The target is a plasmid stabilization protein from Verrucomicrobiaceae.

Target sequence: MPFEIVWTRGAEADLLFLYEQINDHDLALQALSDPLDRVLELMKAFPDLGPRVKGTERVRKLLAGPRRRYGLFYVQEGPRIFIHALLDMRQDSELIARRLKGL

Starting minibinder sequence: QKVGENAQFVLAIQKDEEGYQAKLFVGDIVVNMSDDEEAEEFLASLTRDQLEDLLEAVKESKKMWDEDEGAPPEYSKIAKRIIRLIEKALN

Folding the sequences together gives this model.
């Protein structure tokens, strides 16, 4: 059974925010959208690909984009993979940790 | 098969009938990193900047697996071997 990718509302907002921050359609495709699509295909093929995030019970992280700039944080629930956050990893690690709180 | 300046390197390790196998995904390119000859040939095709970026990527993966108590210990060992291959290519 193929795994279904489900974007949470928070992760959808993350994607839009990152797209707007890049503020250049061609650059956003190259640096964000295309690399992200590749990682999502690998995630569906290998749900355990991302290591578990220290301090969480179930959250896994995959890095994406040139120089691994973006972090894709997800949880597998049966046949579904929930994308909970898509974050710029160059930001303060405490801000990243706050986004993952409660997952 | 030409690796671009801003390539995305993703290392995947999976267990099969022969043991743990490592594959490196670079866009549409798939490299068997468990085959030393194939791995060394691929690494020889990279620029120094690409090799340094790949080295950083594999070190980051190793660190995350070392911090993941559920990760098989083989993941870290395979990553260490790949790091040595990359470092050899940088010399």
């Amino acid at each position: 059974m193929p795994f279904e990718i489900v974007w949470t509302r928070g992760a959808e907002a993350d994607l839009l925010f990152l797209y707007e921050q890049i503020n250049d359609h061609d650059l956003a495709l190259q640096a964000l959208s295309d690399p992200l699509d590749r990682v999502l295909e690998l995630m569906k093929a290998f749900p355990d690909l991302g290591p578990r995030v220290k301090g969480t019970e179930r959250v896994r992280k995959l890095l994406a984009g040139p120089r691994r700039r973006y972090g894709l944080f997800y949880v597998q629930e049966g046949p579904r993979i929930f994308i909970h956050a898509l974050l710029d990893m160059r930001q303060d690690s405490e801000l990243i940790a706050r986004r993952l709180k409660g997952l | 098969q030409k690796v671009g300046e801003n390539a995305q390197f993703v290392l995947a390790i999976q267990k099969d009938e022969e043991g743990y196998q490592a594959k490196l995904f670079v866009g549409d390119i798939v490299v068997n990193m468990s085959d030393d000859e194939e791995a060394e040939e691929f690494l020889a095709s990279l620029t120094r900047d690409q090799l340094e970026d790949l080295l950083e990527a594999v070190k980051e993966s190793k660190k995350m697996w070392d911090e993941d108590e559920g990760a098989p210990p083989e993941y870290s060992k395979i990553a260490k071997r790949i790091i040595r291959l990359i470092e050899k290519a940088l010399n």

Every structure and binding outcome described here is computed, and none has been measured.

## Round 1: F25W

The predicted outcome of F25W for engagement of the target is a large loss. In the starting design, F25 on the binder's second strand rests against the target's L42 and F46. With tryptophan there, no reliable bound arrangement emerges, perhaps because the larger ring does not fit this hydrophobic patch. The starting design remains the baseline.

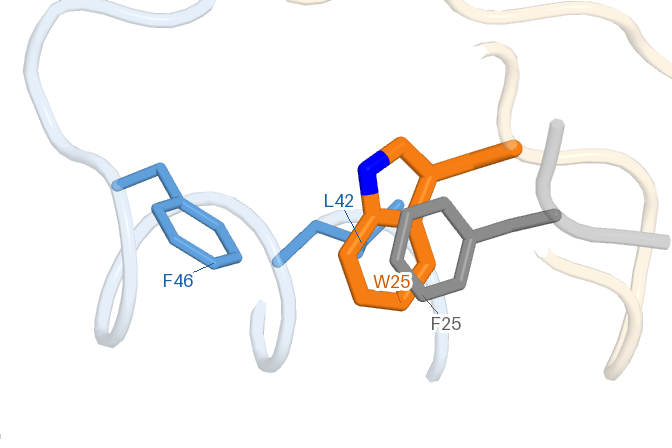
F25W beside target L42 and F46, with the old side chain gray, the new one orange and target residues blue. Throughout, dashed lines are the polar contacts of just the one model drawn; the text counts only contacts that most of the models share.

## Round 2: L11I+G27P+D53N

If L11I+G27P+D53N is tested, it is expected to come out far behind the baseline. Binder L11 and G27 only graze the target, whereas D53 on helix 2 forms salt bridges with target R67 and R68. The variant cannot be placed with confidence. Neutralizing D53 is a plausible cause, though proline could also distort the binder's loop. None of the swaps is kept.

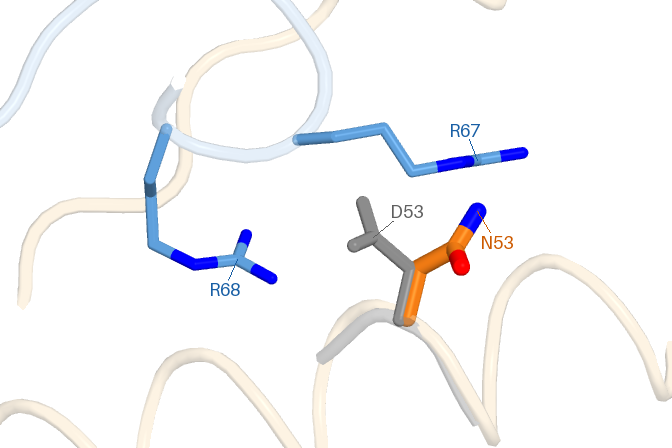
D53N near target R67 and R68, with the variant laid onto the earlier design's pose.

## Round 3: E5K+Q14H+D28L

E5K+Q14H+D28L appears to impair predicted binding severely. Binder E5 has no lasting contact, but Q14 lies against target F46 and D28 pairs with target R38. Leucine cannot replace that charge pairing, which may be why no convincing complex forms, although the other swaps could contribute. The baseline stands.

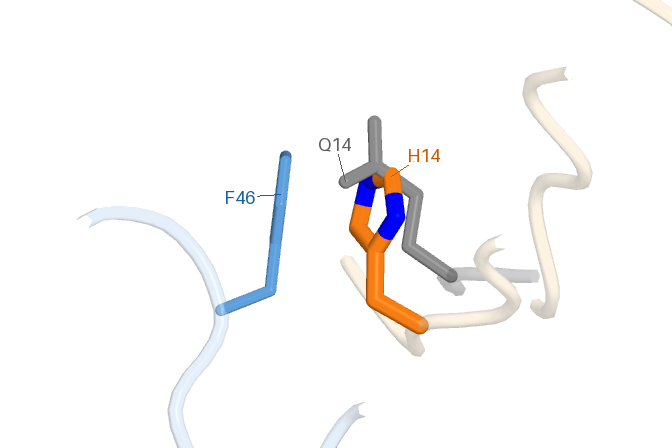
Q14H beside target F46.

## Round 4: Q8E+V10L+A12P

As modelled, the Q8E+V10L+A12P variant may well bind far less tightly than the baseline. Binder Q8 hydrogen-bonds to the backbone of target P35 and G65, while V10 meets target L42 and A12 brushes target L49. The variant has no dependable pose and is dropped. Glutamate cannot donate hydrogen bonds as glutamine does, and proline tends to disrupt strands, so several explanations are possible.

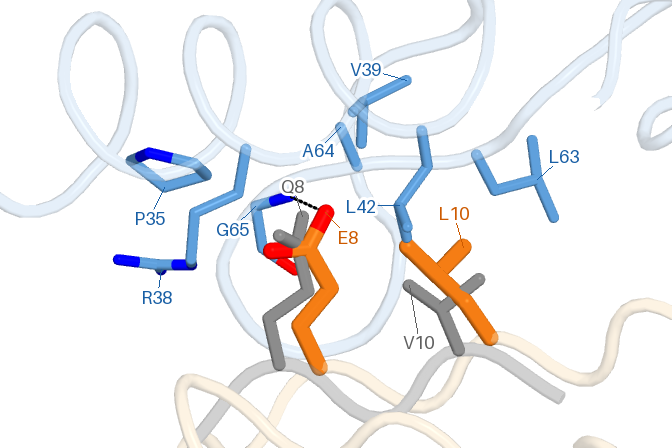
Q8E and V10L among target residues including P35, L42 and G65.

## Round 5: K15E

It seems from the prediction that the K15E variant binds about as strongly as the baseline. Neither lysine nor glutamate at this site on the binder's first strand keeps contact with the target, which probably explains why a full charge reversal is tolerated. K15 stays.

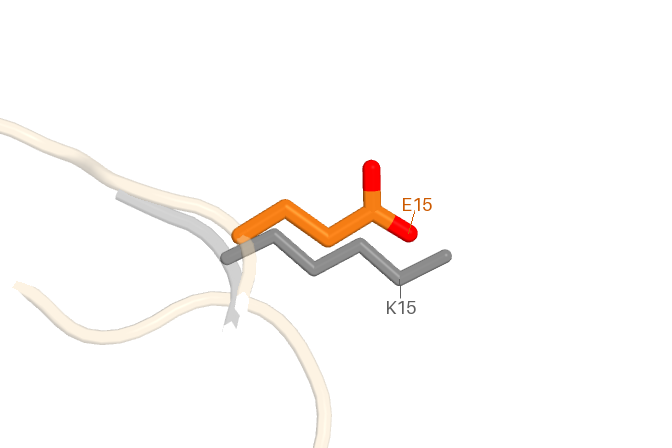
K15E, with no target residue close enough to be drawn.

## Round 6: V10S+D53V+E56D

The V10S+D53V+E56D mutant looks like a long step backward in predicted binding. Serine removes hydrophobic surface facing target L42, valine removes the charge that pairs with target R67 and R68, and aspartate shortens the reach of binder E56 toward target R68. Any of these could account for the lack of a credible complex. All are discarded.

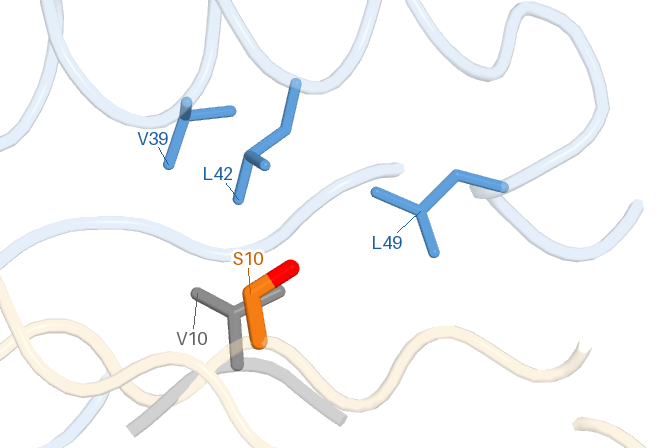
V10S near target V39, L42 and L49, with the variant laid onto the earlier design's pose.

## Round 7: Q8E

The computed outcome of Q8E on its own is a loss. Glutamate still lies along target P35 and G65, but gives up glutamine's hydrogen bonds to their backbone. It forms a salt bridge with target R38 while binder D28 loses its own bridge to that arginine. The new charge thus seems only to displace an existing partner, at the cost of backbone recognition. Q8 is retained.

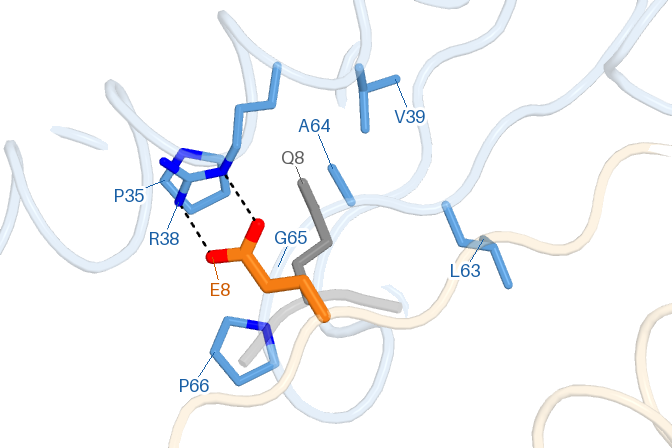
Q8E among target residues including P35, R38, G65 and P66.

## Round 8: M64W

If M64W is tested, it is predicted to fall far behind the baseline. M64, on the binder's second helix, nestles among target P51, K61 and L63. A slender, flexible methionine can follow such an uneven surface, and a rigid indole probably cannot. The variant finds no well-defined pose, and methionine stays.

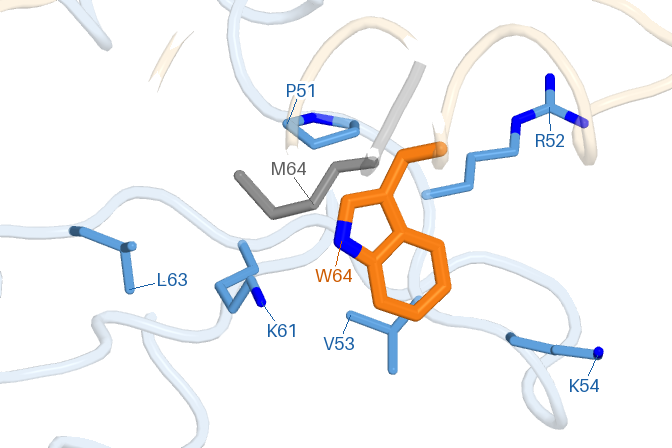
M64W with target residues including P51, K61 and L63.

## Round 9: G27W

G27W appears to weaken modelled binding greatly. G27 sits in a binder loop that only skims target R38, and with tryptophan there the whole complex becomes uncertain. The loop may need glycine's backbone freedom, or there may be no room for a side chain. Either reading is compatible with the earlier variant containing G27P. Glycine is kept.

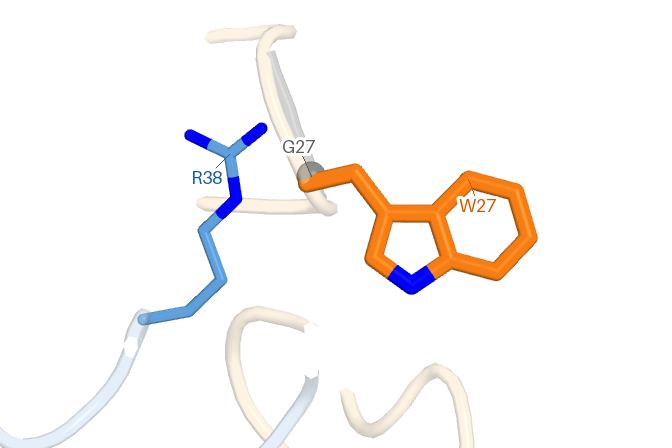
G27W near target R38, with the variant laid onto the earlier design's pose.

## Round 10: A12L

Taken alone, the A12L variant may well bind more tightly than the baseline, according to the prediction. Alanine on the binder's first strand scarcely reaches target L49, whereas leucine settles against both F46 and L49. The longer side chain presumably fills unused space over this hydrophobic patch. Elsewhere, binder D68 gains a salt bridge with target R52. A12L joins the baseline.

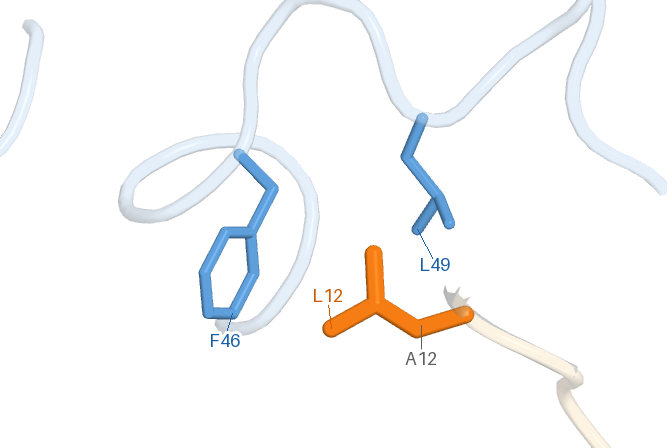
A12L beside target F46 and L49.

## Round 11: A57E

It seems that the A57E variant binds far less strongly than the baseline in the model. Binder A57, on helix 2, lies against target R68. An acid might be thought a good neighbor for arginine, yet no trustworthy pose results. The site may need a small side chain, or another charge may be unwelcome among binder D53, E56 and E60. Alanine stays.

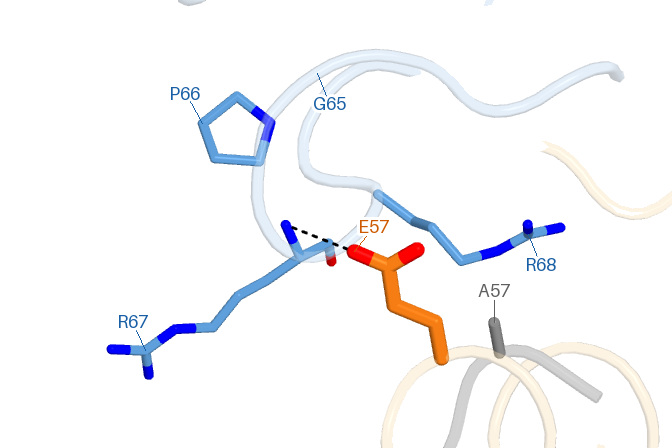
A57E beside target G65, P66, R67 and R68.

## Round 12: E60Q

Frankly, the E60Q mutant looks like a major setback for predicted binding. Binder E60 both lies along target R68 and forms a salt bridge with it. Glutamine has nearly the same shape but no charge, so the absence of a reliable complex suggests that the charge itself matters here. The swap is rejected.

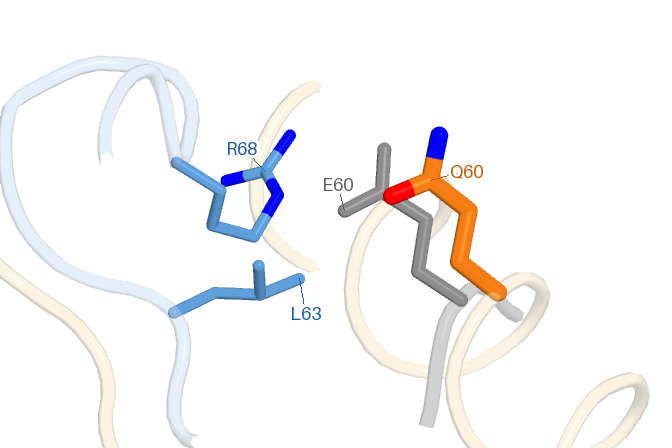
E60Q near target L63 and R68, with the variant laid onto the earlier design's pose.

## Round 13: E67W

The predicted outcome of E67W is a large loss. Binder E67, late in helix 2, hardly meets target K54, while tryptophan presses against it. Other contacts shift too. Binder D53 and E56 gain contacts with target R68, and binder E60 gains a salt bridge to target K61 but stops lying along R68. Binder W65 leaves target P51, and D68 loses its hydrogen bond to the backbone of target R52. These losses apparently outweigh the gains, and E67 stays.

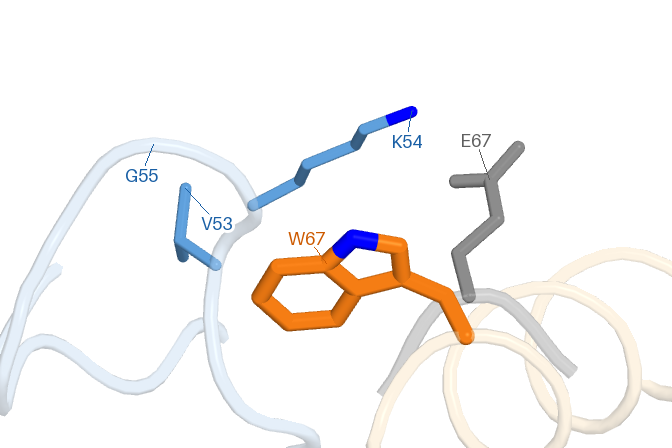
E67W beside target V53, K54 and G55.

## Round 14: F25I

If F25I is tested, it is expected to trail the baseline by a wide margin. Binder F25 contacts target L42 in the baseline, and the isoleucine variant cannot be positioned reliably. Since both a larger aromatic and a smaller branched side chain fare badly, phenylalanine's size and flat shape seem to matter beyond hydrophobicity alone. F25 is retained.

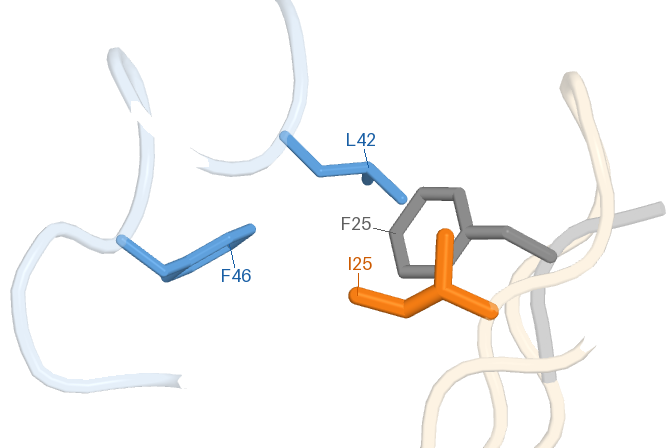
F25I beside target L42 and F46.

## Round 15: L12I+A57L+D68N

L12I+A57L+D68N appears to impair computed binding heavily. Isoleucine moves the branch point of the side chain facing target F46 and L49, leucine adds bulk against target R68, and asparagine removes the charge paired with target R52. With no clear bound arrangement to inspect, these effects cannot be separated. The baseline is unchanged.

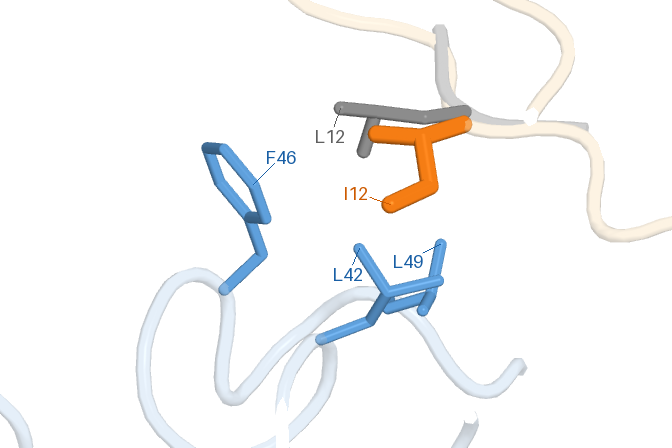
L12I near target L42, F46 and L49, with the variant laid onto the earlier design's pose.

## Round 16: N6V+E56T+A57E

As modelled, the N6V+E56T+A57E variant may well bind much less tightly than the baseline. Binder N6 ordinarily touches target P66, and E56 forms a salt bridge with target R68 that threonine cannot make. The variant lacks a convincing pose and is set aside. Because A57E does similar damage alone, little can be concluded about its companions.

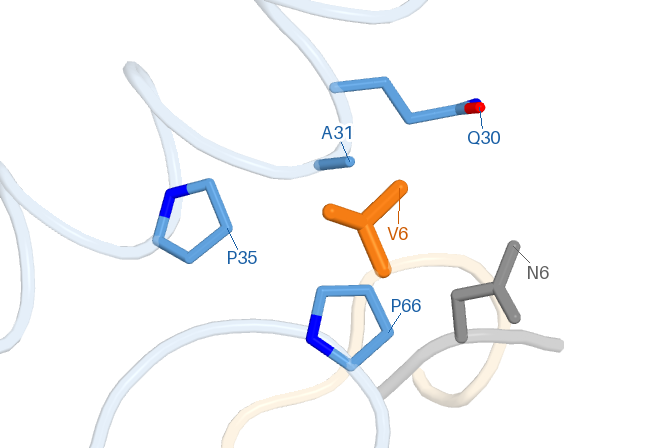
N6V near target Q30, A31, P35 and P66, with the variant laid onto the earlier design's pose.

## Round 17: V10I+D49E+Q50N

It seems from the prediction that the V10I+D49E+Q50N variant binds more strongly than the baseline. On the binder's first strand, isoleucine keeps valine's contact with target L42 and also reaches V39. Binder positions 49 and 50, on helix 2, hold no steady contact before or after. Broader hydrophobic packing is the most visible explanation, but V10I is not tried alone. All three swaps enter the baseline.

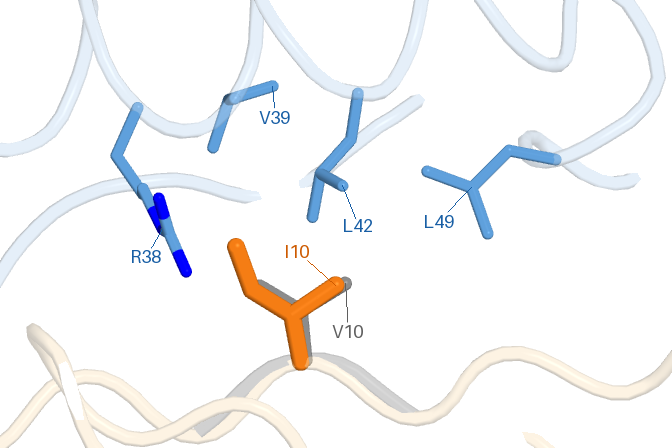
V10I beside target R38, V39, L42 and L49.

## Round 18: K15E+E41K+E49D

The K15E+E41K+E49D mutant looks like a wash for predicted binding. These binder positions lie on strand 1, helix 1 and helix 2 respectively, and none engages the target persistently with either side chain. That probably explains the indifference to their charge or length. The swaps are not carried forward.

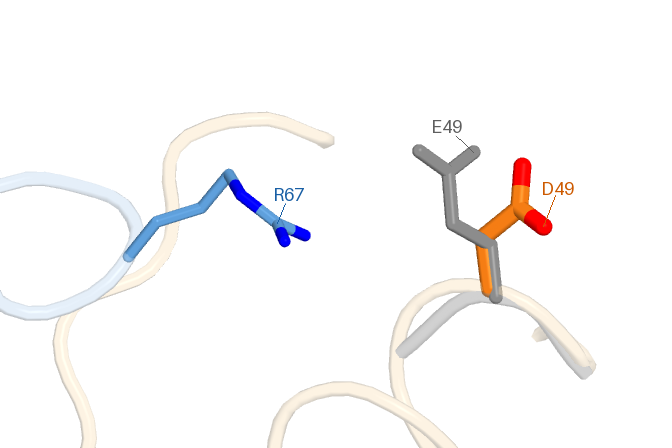
E49D near target R67.

## Round 19: A79L

The predicted outcome of A79L for engagement of the target is an improvement. Position 79, on the binder's third helix, has no stable target contact as alanine or leucine, so direct contacts do not explain the gain. Elsewhere, binder M64 regains contact with target L63, and W65 adds one with target G50. Leucine may act indirectly by adjusting how the binder's helices sit together. The swap is kept.

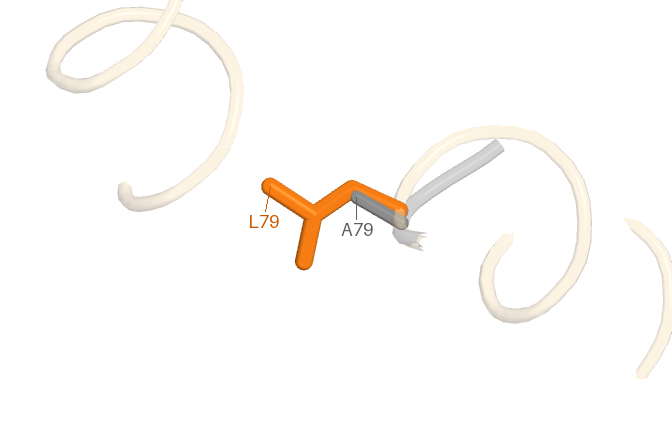
A79L, with no target residue close enough to be drawn.

## The resulting design

The best design carries V10I+A12L+D49E+Q50N+A79L. It is predicted to bind far better than the starting design, and its interface is modelled with confidence.

Final sequence: QKVGENAQFILLIQKDEEGYQAKLFVGDIVVNMSDDEEAEEFLASLTRENLEDLLEAVKESKKMWDEDEGAPPEYSKILKRIIRLIEKALN

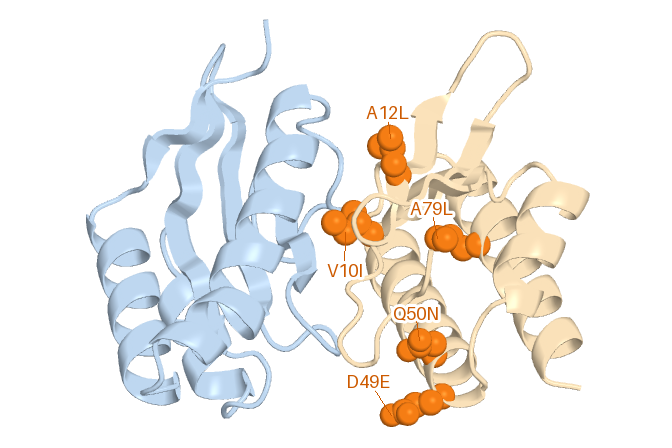
The whole final complex, with the target pale blue, the binder pale orange and the side chains that differ from the start as orange spheres.

## What this target wants

The predictions favor closely fitted hydrophobic side chains over target V39, L42, F46 and L49. The binder's strands supply isoleucine at 10, leucine at 12 and phenylalanine at 25, with single swaps supporting the latter two. Binder M64 and W65 cover a further patch around target P51, where position 64 favors flexible methionine over tryptophan.

They also favor acids placed opposite the target's arginines. Binder D53, E56 and E60 gather around target R67 and R68, joined in the final model by an E49 salt bridge to R67. Binder D28 pairs with target R38, and D68 with target R52. The case for charge is cleanest at E60. Extra acid is not automatically useful: binder position 8 does better as a glutamine that hydrogen-bonds to the target backbone, and 57 as a compact alanine.

The predictions argue against neutralizing the paired acids, reshaping F25, or placing tryptophan at binder positions 25, 27, 64 or 67. Away from the interface, charge reversals at binder 15 and 41 seem to matter little, while leucine at 79 is favored, possibly because it supports the residues that do meet the target.